The target was a Rieske domain-containing protein from Canalipalpata.

Target sequence: MATEQWQHIGSEETLKTKPCNRLHAEDDKRYDLVLVYVRGQFYAMEAWCSHAGGPLFKGDIEDFNGRPHIQCPWHGYLFDAETGKNQLGIKQEMFPTKVENGQVYVQYRCALCTSPFPKS

Starting nanobody, numbered sequentially: QVQLQESGGGLVQPGGSLRLSCAASGRLPKDNTWSWFRQAPGKEREFVAVALSIGGLTFYADSVQGRFTVSRDDAKNTVYLQMNSLKPEDTAVYYCAIILVLGRDDFTKYWGQGTQVTVSS

Predicted complex (target, then binder):
Amino acid sequence: MATEQWQHIGSEETLKTKPCNRLHAEDDKRYDLVLVYVRGQFYAMEAWCSHAGGPLFKGDIEDFNGRPHIQCPWHGYLFDAETGKNQLGIKQEMFPTKVENGQVYVQYRCALCTSPFPKS
Amino acid sequence: QVQLQESGGGLVQPGGSLRLSCAASGRLPKDNTWSWFRQAPGKEREFVAVALSIGGLTFYADSVQGRFTVSRDDAKNTVYLQMNSLKPEDTAVYYCAIILVLGRDDFTKYWGQGTQVTVSS
Repeated sequence: MATEQWQHIGSEETLKTKPCNRLHAEDDKRYDLVLVYVRGQFYAMEAWCSHAGGPLFKGDIEDFNGRPHIQCPWHGYLFDAETGKNQLGIKQEMFPTKVENGQVYVQYRCALCTSPFPKS
Repeated sequence: QVQLQESGGGLVQPGGSLRLSCAASGRLPKDNTWSWFRQAPGKEREFVAVALSIGGLTFYADSVQGRFTVSRDDAKNTVYLQMNSLKPEDTAVYYCAIILVLGRDDFTKYWGQGTQVTVSS
């Protein structure tokens, strides 16, 4: 099976200024991600809370048990920003990230962008 | 707008107990979630406890599990934090927060001003 492509997101300098950036997926908004910047590293996670679909990119980053978590802005579920795990056993899928030459990439099924894709 | 007011903080000896309260002004939707956080001097604010909305689930930071209990009185728009077996490490400013969901794109988190808890001999 072929490895999914590295999708270019944007500059590290710009993206690290916000703890959460919504990444719009070209194929369908159900595939959107949140790009999380915590402890000097980027992480990519499913954007929609596994509980009820709340927008994790609008959540706060809170310290829980010494680790950074995204608190879902709907019902307050906390997801470890580095692993996607939740204390009640639900979890968010995580995707590989890398930084090369000051640019951030996510390995993913389709193109990703911090802005919505334009219509034809 | 919702305003939150914490009360019940103070000085207590190790092993003692305190009960914190947080009351919300105004009308609250039925779908709301209360949380407690704390911040000790020189440390990041940390999560303590949550009382999830419908379903009544609660969960706690490991450091307070079994000693602290969060509860709600919806008729009074109030959340409580019962703190037992207090330790010096529990010394912090404690904040309540509430998440209100009015619609898919209409949700807000409000914070209280904080109440000081000091655990010392």

All structures and binding changes were computed predictions, not laboratory measurements.

## Mutant 1

S35D/R104T replaced CDR1's S35, hydrogen-bonded to target Q71, and CDR3's R104, which packed against target W74 and formed a backbone hydrogen bond with it. When these swaps were introduced, predicted binding weakened greatly. No reliable pose emerged, leaving the cause unresolved.

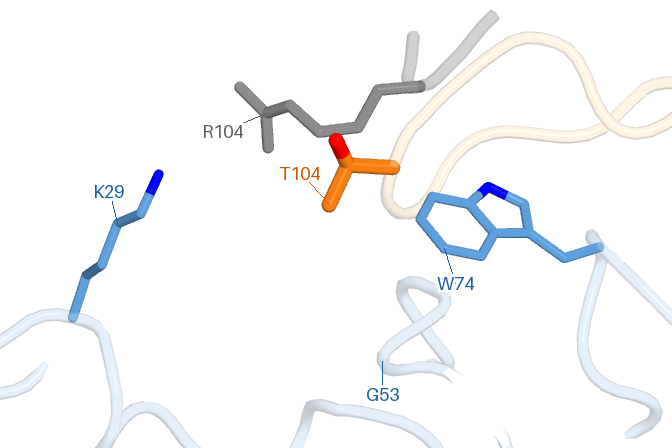
R104T on the earlier pose near target K29, G53 and W74 (old side chain gray, new orange, target blue). Only one of the repeated predictions is pictured each time, with dashes for its possible hydrogen bonds; the text goes by what most predictions agree on, which may be fewer bonds.

## Mutant 2

F59W/R104N changed R104 and CDR2's F59, which lay against target F64, L78 and Q87. This mutant's modelled binding was far weaker than the working design's. W59 shifted toward target Y77 and L88, N104 let go of W74, and binder F107 lost target P55. The larger indole may have fitted poorly.

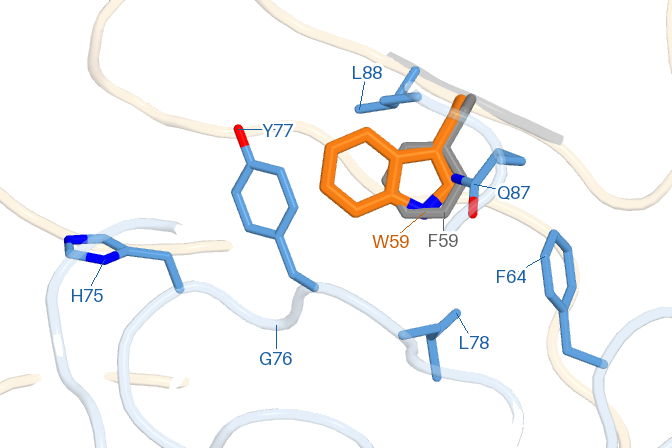
F59W near target F64, Y77, L78, Q87 and L88.

## Mutant 3

D31N/R104E neutralized CDR1's D31, hydrogen-bonded to target H75, and reversed the charge at 104, beside target W74. The mutant was predicted to bind much worse. N31 only grazed H75, while E104 kept the W74 packing without the backbone bond. Either lost bond could have mattered.

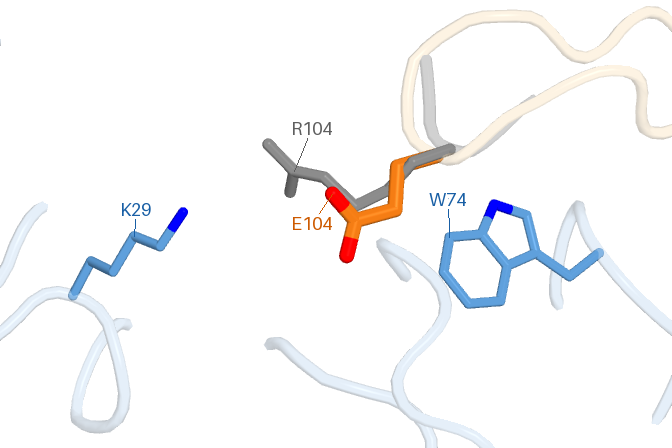
R104E near target K29 and W74.

## Mutant 4

T33I/L57V/F59S altered CDR1's T33, against target H75, CDR2's L57, against target L88, and F59 on the F64/L78 patch. With these swaps, computed binding fell sharply. The pose was too uncertain to assign blame.

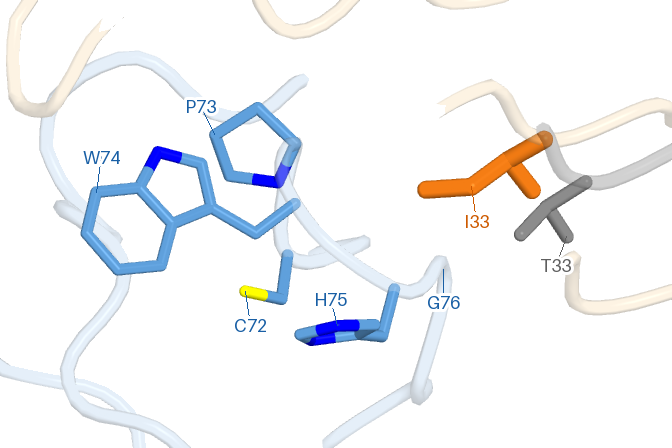
T33I near target W74, H75 and G76.

## Mutant 5

T33A/F59S shrank the residues touching target H75 and the F64/L78 patch. Predicted binding was weaker than the working design's. A33 still met H75, and S59 hydrogen-bonded to target Q87, which probably did not repay the lost hydrophobic packing.

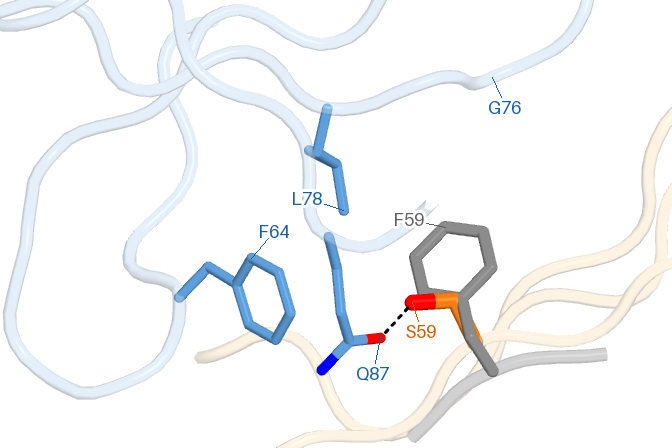
F59S near target F64, L78 and Q87.

## Mutant 6

I99N/V101R made polar the CDR3 aliphatic residues resting on target W74. This mutant bound worse in the model. N99 instead hydrogen-bonded to the target P73 backbone, and R101 stayed on W74. The indole seemingly preferred nonpolar neighbors here.

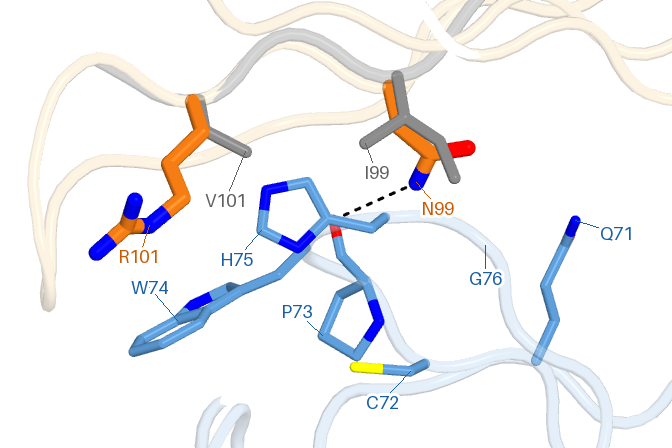
I99N/V101R near target P73, W74 and H75.

## Mutant 7

G103S/R104E changed CDR3's G103, which had no stable contact, and R104 on target W74. Once these swaps were made, predicted binding improved, and the mutant became the working design. S103 remained unengaged and E104 packed on W74, so contacts did not explain the gain. Glutamate was evidently acceptable, casting suspicion on D31N in mutant 3.

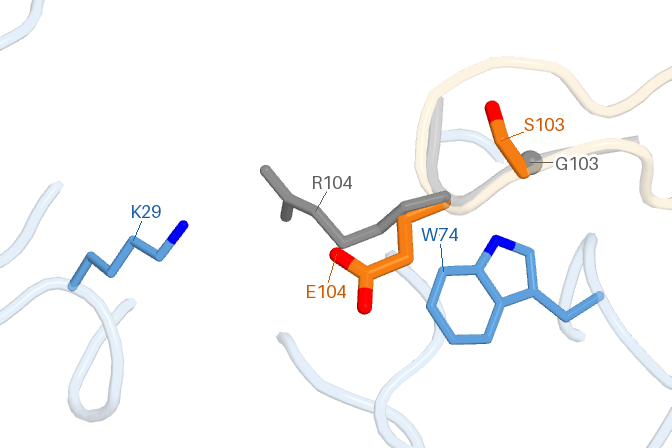
G103S/R104E near target K29 and W74.

## Mutant 8

S35V/F107M replaced S35, now only brushing target Q71, and CDR3's F107, which spanned target P55, K58, P73 and W74. Modelled binding was far below the working design's. V35 still grazed Q71, M107 kept just P55 and W74, and binder I99 and E104 lost W74. A flexible chain probably filled this site less well than a flat ring.

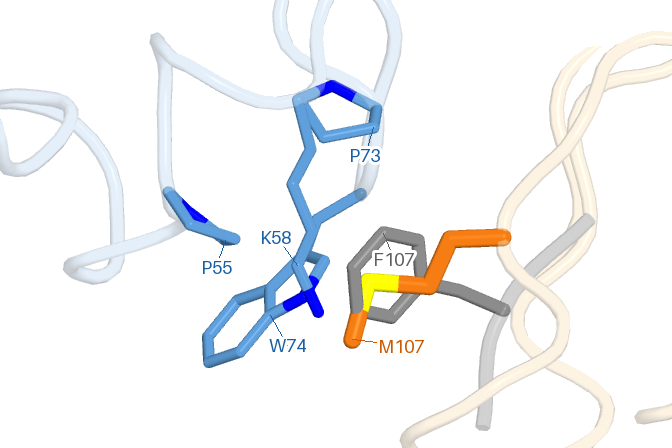
F107M near target P55, K58, P73 and W74.

## Mutant 9

P29F/I99T changed CDR1's noncontacting P29 and I99, which lay on target P73 and W74. The mutant was expected to bind much worse. T99 kept the same partners and F29 gained none, so contacts offered no explanation. Reduced hydrophobicity at 99 was one possibility.

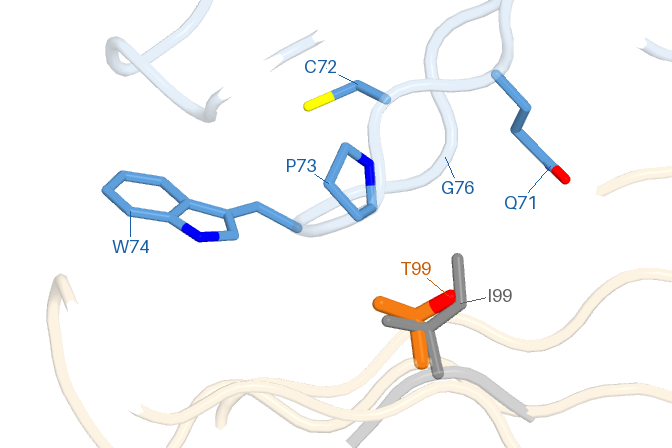
I99T near target Q71, P73 and W74.

## Mutant 10

F59V/L102Y replaced F59, then against target L78, Q87 and L88, and CDR3's noncontacting L102. With this pair, computed binding strengthened, and both swaps were carried forward. V59 retained only L88, and Y102 made no lasting contact. A compact hydrophobe may have suited 59, but neither swap was tested alone.

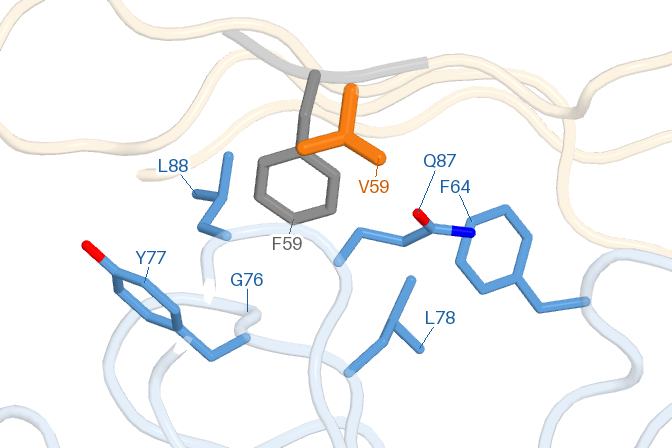
F59V near target F64, L78, Q87 and L88.

## Mutant 11

P29S/T108S changed CDR1 and CDR3 residues lacking stable target contacts. Predicted binding was on par with the working design's, which was retained. Neither serine engaged the target, and contacts elsewhere shifted modestly. Proline thus appeared dispensable at 29.

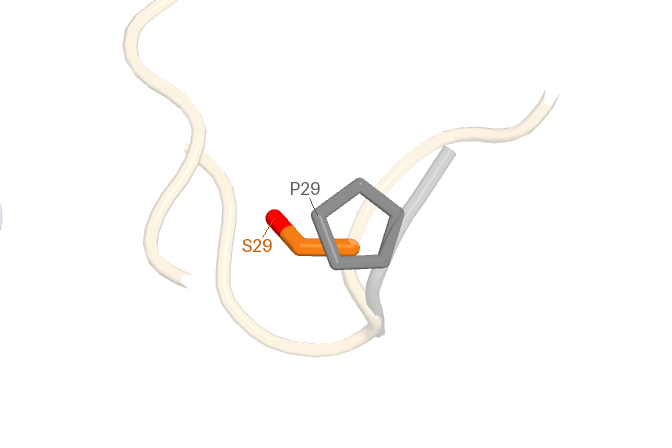
P29S, with no target residue close enough to draw.

## Mutant 12

V59Y/V101D/F107N altered V59 on target L88, V101 on target W74, and F107 in its P55/K58/P73/W74 site. The model had this mutant binding far worse. Y59 packed broadly and hydrogen-bonded to the target L78 backbone, but D101 barely reached W74, N107 disengaged, and binder D31 lost its H75 bond. Losing hydrophobic cover around W74 probably outweighed the added contacts.

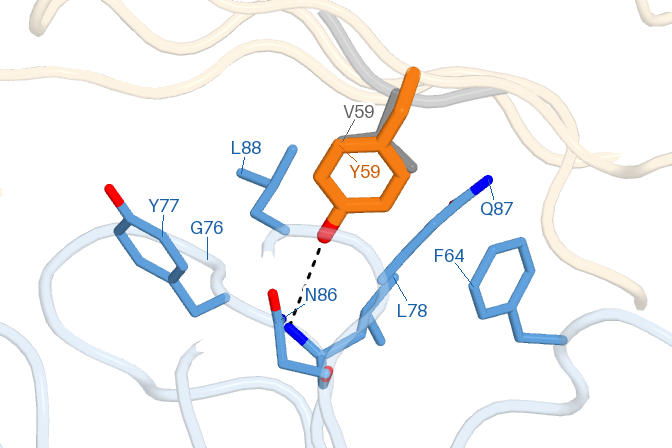
V59Y near target F64, L78, Q87 and L88.

## Mutant 13

I54V/L57S/F107L changed CDR2's I54 and L57, which skimmed target H51 and L88 respectively, along with the broadly packed F107. When these were introduced, predicted binding dropped steeply. V54 met target H51 and H75, but S57 was unengaged and L107 held only P73. The D31–H75 and I99–W74 contacts also vanished. Hydrophobicity without a ring seemed insufficient at 107.

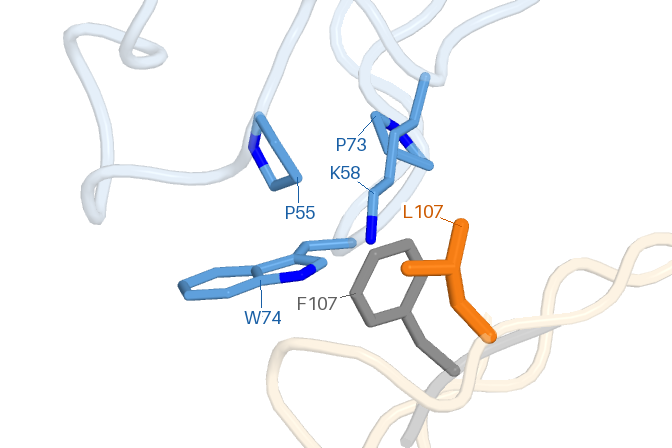
F107L near target P55, K58, P73 and W74.

## Mutant 14

G55D/D105G replaced noncontacting residues in CDR2 and CDR3. Computed binding roughly matched the working design's, and neither swap was kept. D55 only grazed target H51 and Y77, perhaps too lightly to matter, and G105 stayed unengaged.

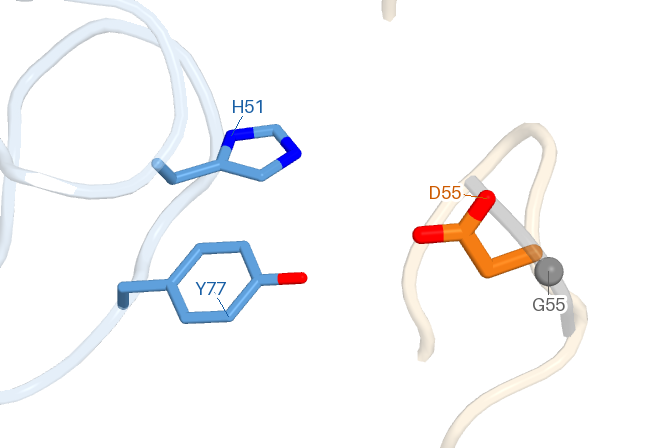
G55D near target H51 and Y77.

## Mutant 15

L52G/G55D/L100V changed CDR2's L52, which packed on target Y77, and the noncontacting G55 and CDR3 L100. The mutant was predicted to bind better and became the working design. G52 and V100 made no stable contacts, but D55 hydrogen-bonded to target H51 and Y77, and binder L57 settled against Y77. Given mutant 14, removing the leucine at 52 may have let the carboxylate reach these donors, although L100V could also have contributed.

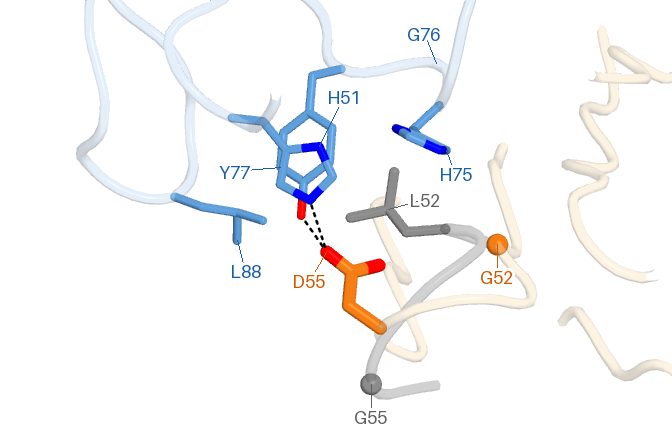
L52G/G55D near target H51 and Y77.

## Mutant 16

F107D/K109D replaced F107 beside target P73 and W74, and CDR3's K109, which formed salt bridges with target D60 and E62 and hydrogen-bonded to Q71. With these swaps, modelled binding weakened greatly, and no dependable pose was found. Losing the ring and placing acid against acid were both plausible causes.

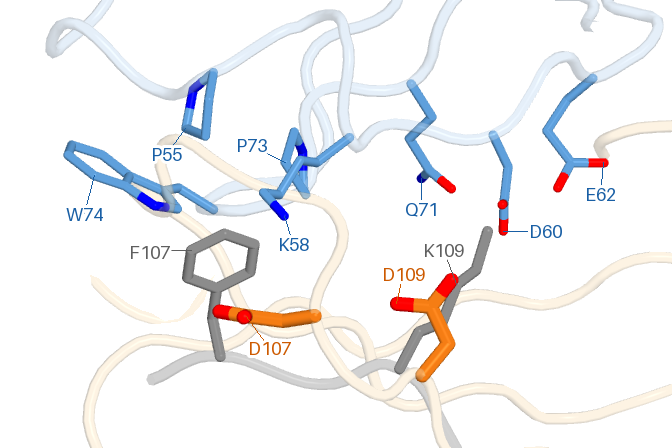
F107D/K109D on the earlier pose, near target P55, K58, D60, E62, Q71, P73 and W74.

## What the predictions favored

Mutant 15 was the best design, carrying L52G/G55D/F59V/L100V/L102Y/G103S/R104E. It had a confidently modelled interface and was predicted to bind far better than the start.

Final sequence: QVQLQESGGGLVQPGGSLRLSCAASGRLPKDNTWSWFRQAPGKEREFVAVAGSIDGLTVYADSVQGRFTVSRDDAKNTVYLQMNSLKPEDTAVYYCAIIVVYSEDDFTKYWGQGTQVTVSS

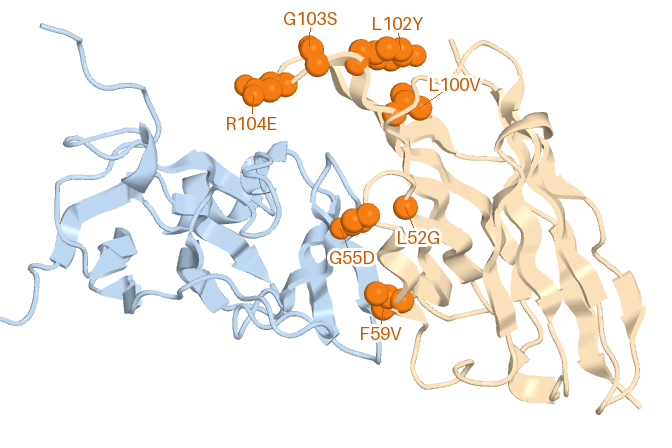
The final complex, with the target pale blue, the binder pale orange and changed side chains as orange spheres.

The predictions favored hydrophobic cover around target P73 and W74, supplied by binder I99, V101 and especially the F107 ring. Target H75 was held by a D31 hydrogen bond and by T33 and I54 packing. Binder D55 suited target H51 and Y77 when accompanied by G52, and compact V59 suited target F64 and L88.

Target D60 and E62 were matched by positive charge from binder K109, with R45 also pairing with E62, while S35 hydrogen-bonded to target Q71. In the framework, binder F37 packed on E62, F47 met target D63, F64 and L78, and D62 bonded to target N65, but no framework position was varied.

Because swaps always came in combination, individual preferences remained inferences. The predictions argued against replacing F107, putting polar side chains at 99 or 101, neutralizing D31, and placing an acid at 35 or 109.